Nanobody design against a Veillonella DUF739 family protein

The target, a DUF739 family protein from Veillonella sp., or possibly one domain of it: MRIKFAISWTYLFGGGDLLYNLIQKKGLKLSFIANKLGITRYSLYNKLEGKTEFKASEIKVLIELLSLKAKDVIKIFFT

The starting nanobody: QVQLQESGGGLVQAGGSLRLSCAASGNDWRDRHAGWYRQAPGKEREFVAAISSNVQDWYADSVKGRFTISRDNAKNTVYLQMNSLKPEDTAVYYCASPRTVYWGQGTQVTVSS

Modelled complex:
Amino acid sequence: MRIKFAISWTYLFGGGDLLYNLIQKKGLKLSFIANKLGITRYSLYNKLEGKTEFKASEIKVLIELLSLKAKDVIKIFFT
Amino acid sequence: QVQLQESGGGLVQAGGSLRLSCAASGNDWRDRHAGWYRQAPGKEREFVAAISSNVQDWYADSVKGRFTISRDNAKNTVYLQMNSLKPEDTAVYYCASPRTVYWGQGTQVTVSS
């Protein structure tokens, strides 16, 4: 199941839609993101839905891959 | 189940300092990110500061340079050092892990002129 059809209410209000949209704007495949994070696509889907938290190492990789600024990080991961 | 206990609030004059503490009871705080949030009367809860499990930190623009978040993993506690306090910092302060549904009672900070 693709995440754009399974995004939960909590994910949308937790800034997860923003992260998914940034990935899509960069033209990056979710399989590529999962590989760079060292996790399965299933695990990535759960994190994007807000069911599990991104680890600090995973946040660092996403900052680099997506060129996130501090305001993006706050909005995506902490708000 | 993790329970969070905020403390360290109080009444302070503008320009003063306070240090807030957030102690956790439970065993998973160490692997979690932590954040401080605040809510003034009639306003929505807003982000103040966050610290990752890997000790990287982020701040709201309104507190940057004045507030410092830190953690002491041995004590299972997260801190917010608040310096150069202003009346607009008056609020109830909450600690939480991101995406938590478990909000504490908070600790009241009142900054008088």

The site is mostly helical, with a hydrophobic patch formed by target Ala56, Ile59, Ala70, Val73, Ile74 and Phe78, beside a loop carrying Glu53, Phe54 and Lys55. The nanobody meets it with all three CDRs and part of its framework. Numbering is sequential along each chain and follows no antibody scheme. Both the structures and the binding effects are computed, not measured, and could be mistaken. Each variant is made from the reference, the best nanobody so far, and compared with it.

The first variant combines P98G and R99N in CDR3, where Pro98 rests on target Phe78 and Arg99 on target Gly50. The predicted binding call is a loss. No reliable pose emerges. Glycine may loosen a loop that proline holds in shape, but the two changes cannot be separated here.

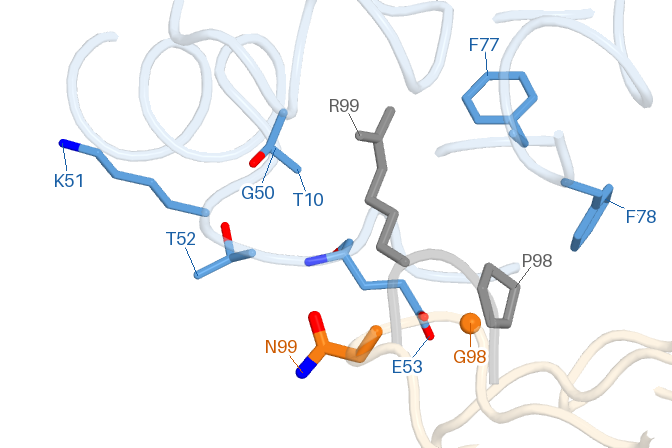
P98G and R99N overlaid on the reference pose, with old side chains gray, new ones orange and target residues, including Gly50 and Phe78, blue. Dashes in these pictures mark polar contacts in a single prediction; the text counts only contacts that most of the models share.

R99T alone replaces the arginine lying against target Gly50. The computed verdict is greatly reduced binding. The complex is uncertain, though a short, branched threonine plausibly lacks arginine's reach.

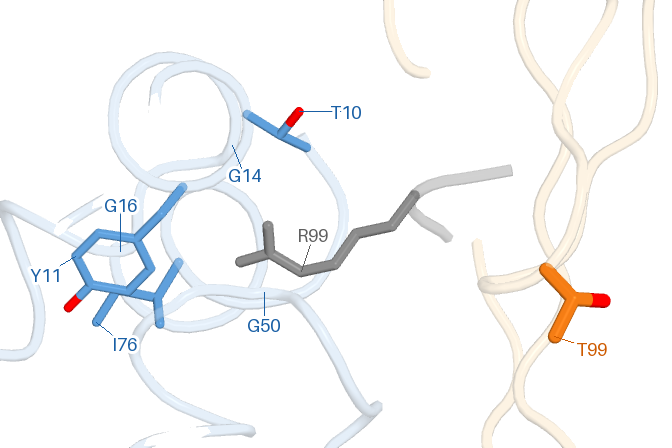
R99T overlaid on the reference pose, near target Gly16, Gly50 and Ile76.

W58I changes the CDR2 tryptophan that covers target Ala70, Val73, Ile74 and Phe78. Against the reference, its predicted binding is far worse. There is no dependable pose, but the result suggests that this patch needs the breadth of an indole as well as hydrophobicity.

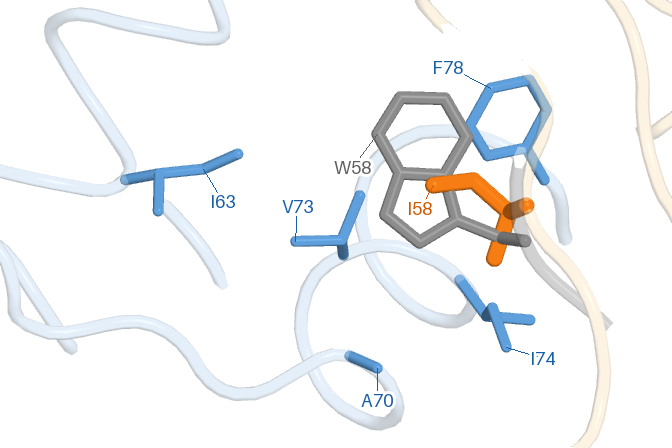
W58I with target Ala70, Val73, Ile74 and Phe78.

S53N enlarges a CDR2 serine that only grazes target Ala56. The prediction is a large loss. The variant cannot be placed reliably, and so faint an original contact does not explain the drop.

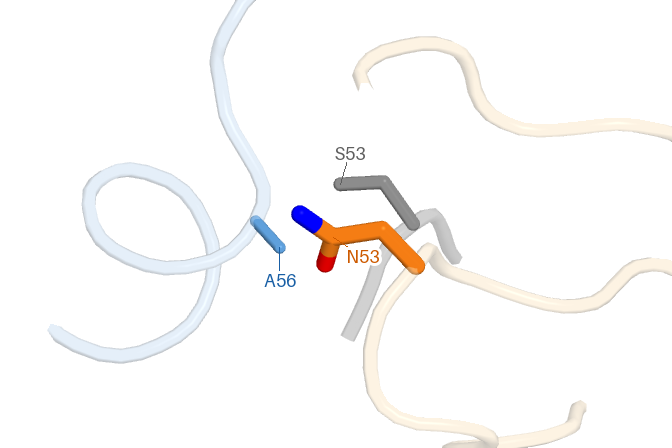
S53N overlaid on the reference pose, beside target Ala56.

S53Y and Y59D alter two CDR2 residues that brush target Ala56 and Ile74, respectively. The modelled verdict is much weaker binding, with no settled geometry. Either the bulk at 53 or the new charge at 59 could be responsible.

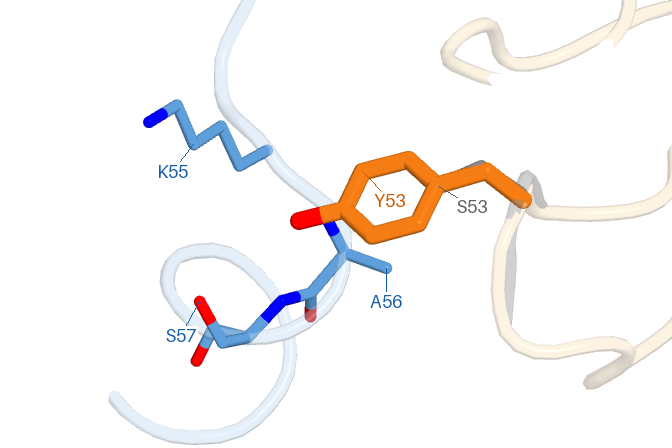
S53Y overlaid on the reference pose, near target Lys55, Ala56 and Ser57.

R32Y and H33K come together in CDR1. Arg32 forms a salt bridge with target Glu53. Its neighbour His33 makes a backbone hydrogen bond to that glutamate, bonds to the backbone of target Phe54, and nestles among target Glu53, Lys55, Ala56, Ile59 and Phe78. Predicted binding falls far below the reference. The new contacts are unclear, but tyrosine cannot form the salt bridge, and lysine probably substitutes poorly for a compact ring.

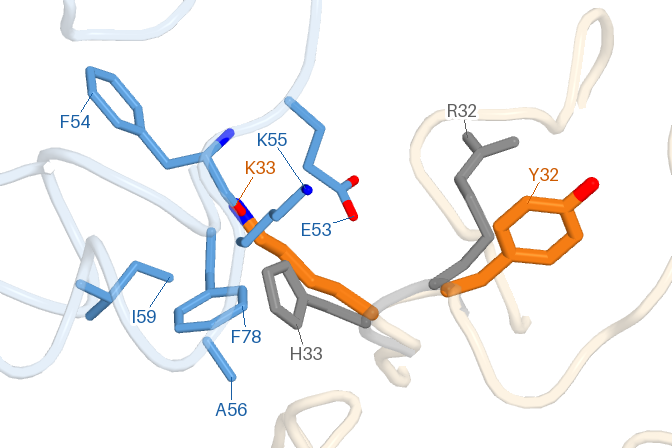
R32Y and H33K overlaid on the reference pose, with target Glu53, Phe54 and Phe78.

S52V and S97N replace a CDR2 serine that skims target Ala56 and a CDR3 serine with no consistent target contact. The computed call is a heavy loss. No trustworthy pose results, and the original contacts offer little explanation.

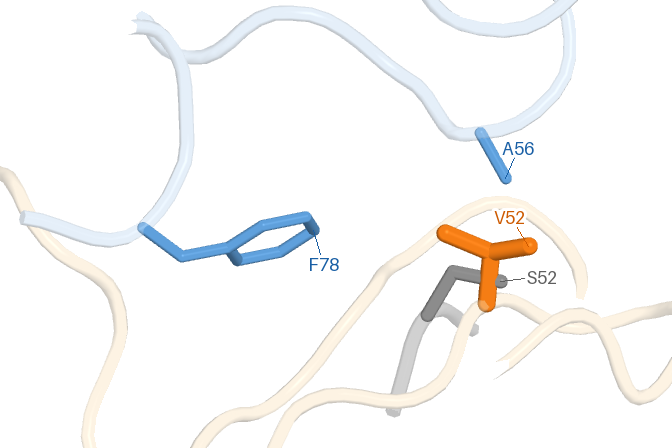
S52V with target Ala56 and Phe78.

P98N alone removes the proline ring resting on target Phe78. The predicted verdict is reduced binding. Placement is uncertain, but polar asparagine is probably a poorer partner for phenylalanine, and it restrains the loop less.

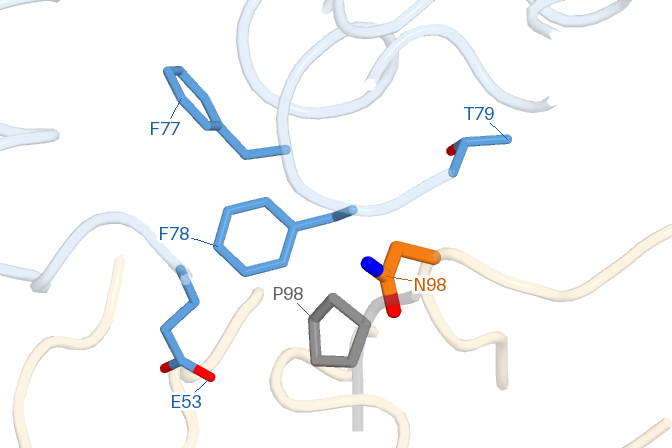
P98N with target Glu53, Phe77, Phe78 and Thr79.

H33I and W58R change the histidine bonded to the target's loop and the tryptophan on its hydrophobic patch. Binding is predicted to be far poorer than the reference's, and no convincing complex forms. Isoleucine's side chain cannot hydrogen bond, and arginine brings charge to a nonpolar surface, so both may contribute.

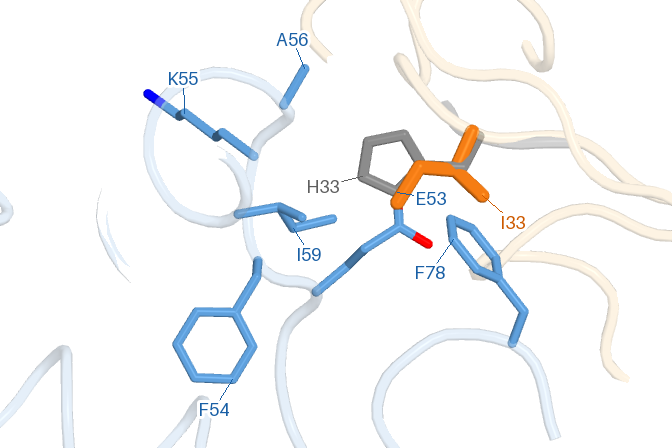
H33I overlaid on the reference pose, with target Glu53, Phe54, Ile59 and Phe78.

A50S and Y59N lie in CDR2, where Ala50 sits against target Phe78 and Tyr59 lightly touches target Ile74. The modelled call is a large loss. The pose is unresolved; a hydroxyl beside the target's phenyl ring may be costly, though losing the tyrosine could also matter.

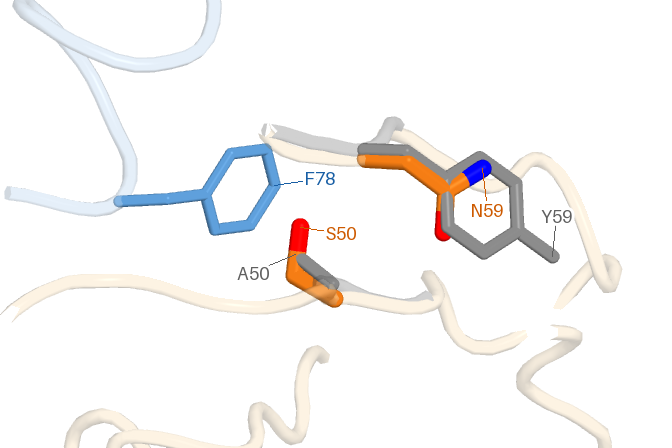
A50S and Y59N overlaid on the reference pose, with target Phe78.

A34L and Y59P change a CDR1 alanine with no persistent target contact and the same tyrosine near target Ile74. The computed verdict is improved binding, and both changes enter the reference. Leu34 still makes no lasting contact, and Pro59 only grazes target Ile74. Elsewhere, binder Trp58 trades target Ile74 for Ile63, binder Arg99 leaves target Gly50 to hydrogen bond with the backbone of target Ile76, and binder His33 loses its packing against target Lys55. The benefit looks indirect, perhaps a reshaping of the binding surface, and neither change can be credited alone.

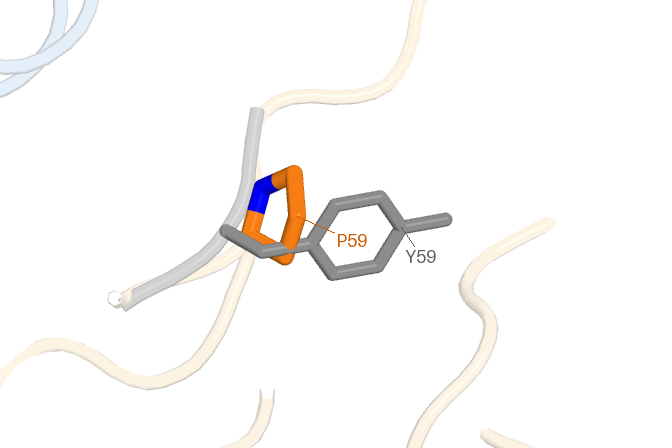
Y59P, with no target residue close enough to draw.

S52L and P98L replace the serine near target Ala56 and the proline on target Phe78. Against the updated reference, predicted binding is far worse. The pose shifts, with Leu52 pressing on target Ala56, Ile59, Lys60 and Phe78, while Leu98 merely brushes target Glu53 and Phe77. Binder Asp31 picks up target Lys55, Ala56 and Ser57, but binder His33 and Asn54 both lose their packing against target Ala56. The added contacts apparently fail to compensate for the disturbed fit.

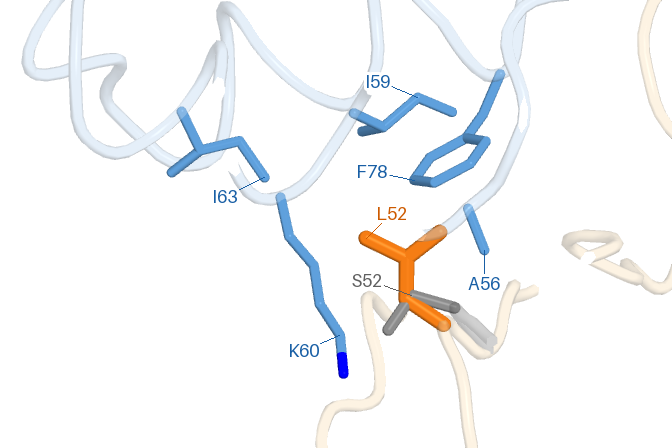
S52L with the earlier binder overlaid on the new pose, near target Ala56, Ile59, Lys60 and Phe78.

S97F puts an aromatic ring in place of the CDR3 serine that has no steady partner on the target. The predicted call is a large gain, and Phe97 joins Leu34 and Pro59 in the reference. The ring makes no stable target contact either, but binder Arg32 now packs against target Glu53 as well as pairing with its charge. Phe97 may brace the binding loops from within, although the contacts alone do not explain so large an effect.

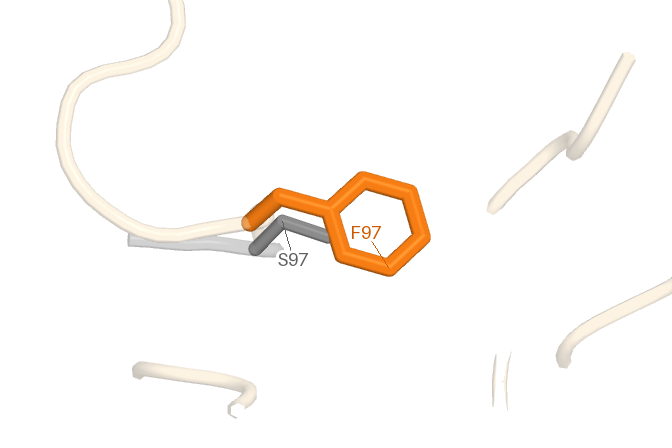
S97F, with no target residue near enough to show.

R32K and R99Q replace the arginine paired with target Glu53 and the one now skimming target Gly15, Gly16, Ile76, Phe77 and Thr79. The modelled verdict is sharply reduced binding. Lys32 scarcely reaches target Glu53 and Gln99 only grazes target Phe77, although binder His33 gains a hydrogen bond to the glutamate. Positive charge alone seems insufficient to hold the salt bridge, but the change at 99 may share the cost.

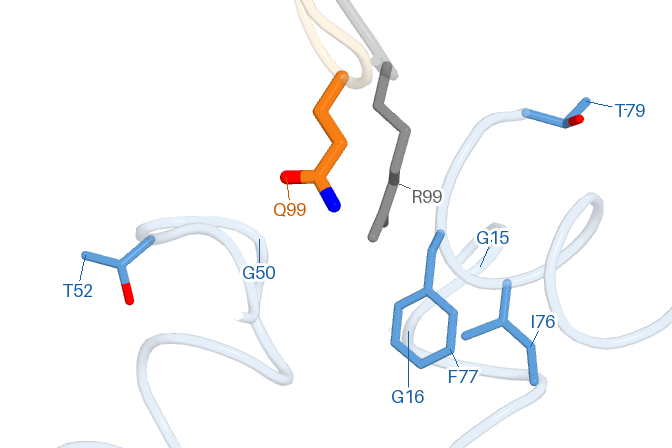
R99Q with target Gly15, Gly16, Ile76, Phe77 and Thr79.

W58K and R99N alter the tryptophan now covering target Ile63, Ala70, Val73 and Phe78, and that same lightly engaged CDR3 arginine. Binding is expected to be far worse than the reference's. No reliable pose is found. Lysine seems ill suited to the hydrophobic patch, and shortening residue 99 may add to the penalty.

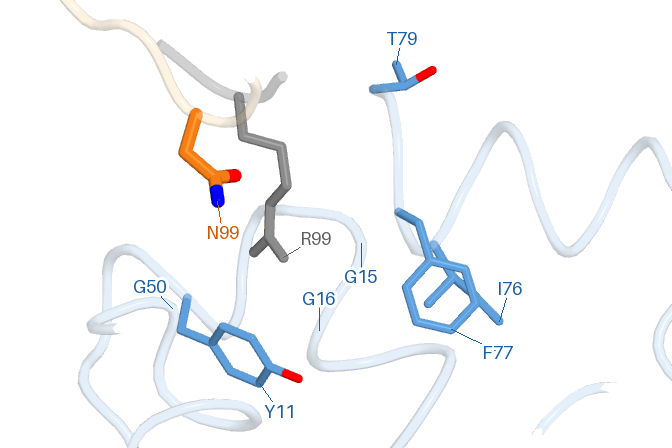
R99N overlaid on the reference pose, near target Gly15, Gly16, Ile76 and Phe77.

S53G and N54Y change CDR2 neighbours at target Ala56, which the serine brushes and the asparagine sits against. The computed call is a loss. Gly53 keeps the light touch, while Tyr54 has no steady contact. Lost packing or a looser loop could account for this.

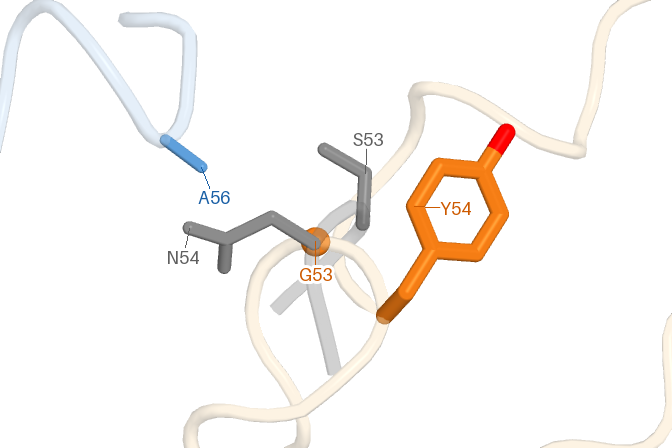
S53G and N54Y beside target Ala56.

H33R and P59F replace the histidine bonded to target Glu53 and Phe54 and the proline grazing target Ile74. The predicted verdict is greatly reduced binding, without a clear pose. Arginine may be too long for the histidine's niche, and phenylalanine gives up proline's backbone restraint.

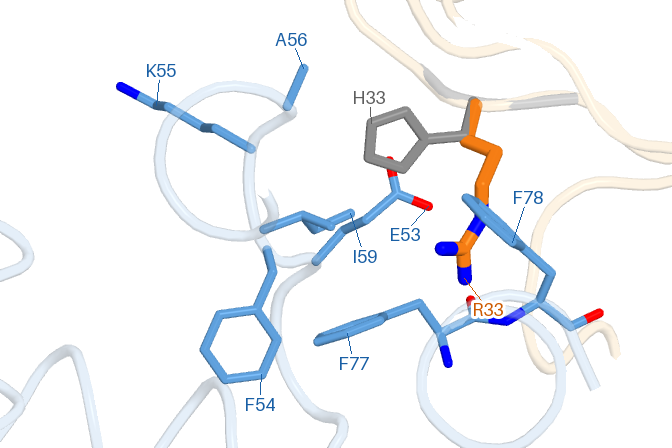
H33R overlaid on the reference pose, with target Glu53, Phe54, Ile59 and Phe78.

The best design overall carries A34L, Y59P and S97F. It is predicted to bind far better than the start, with moderate confidence in the modelled interface.

Its sequence: QVQLQESGGGLVQAGGSLRLSCAASGNDWRDRHLGWYRQAPGKEREFVAAISSNVQDWPADSVKGRFTISRDNAKNTVYLQMNSLKPEDTAVYYCAFPRTVYWGQGTQVTVSS

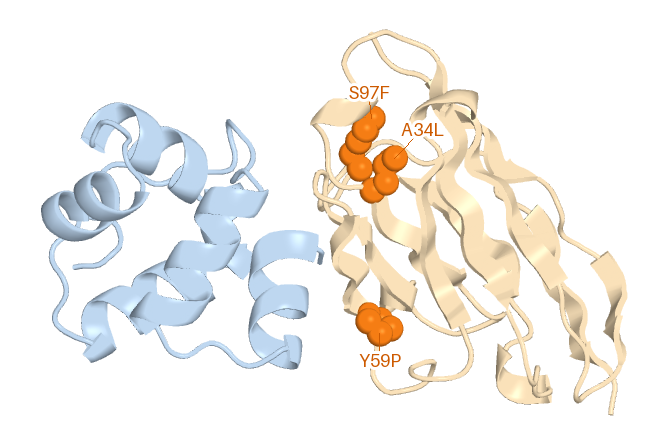
The final complex, with the target pale blue, the binder pale orange and the side chains from A34L, Y59P and S97F as orange spheres.

The predictions favor a binder that surrounds target Phe78 with His33, Phe47, Ala50, Trp58 and Pro98, while framework Tyr37 hydrogen bonds to that target residue's backbone. This suggests keeping a broad aromatic at 58, a small nonpolar side chain at 50 and proline at 98. Facing target Glu53 and Phe54, they favor arginine at 32 for the salt bridge and histidine at 33 for both packing and hydrogen bonding, with binder Asn54 resting on target Ala56 nearby.

The predicted gains come from binder positions with little direct contact: phenylalanine at 97, and leucine at 34 together with proline at 59. The predictions argue against shrinking or charging binder Trp58, adding polarity around target Phe78, enlarging binder Ser52 or Ser53, and replacing binder Arg32, His33 or Arg99, although several of these cautions rest only on paired changes.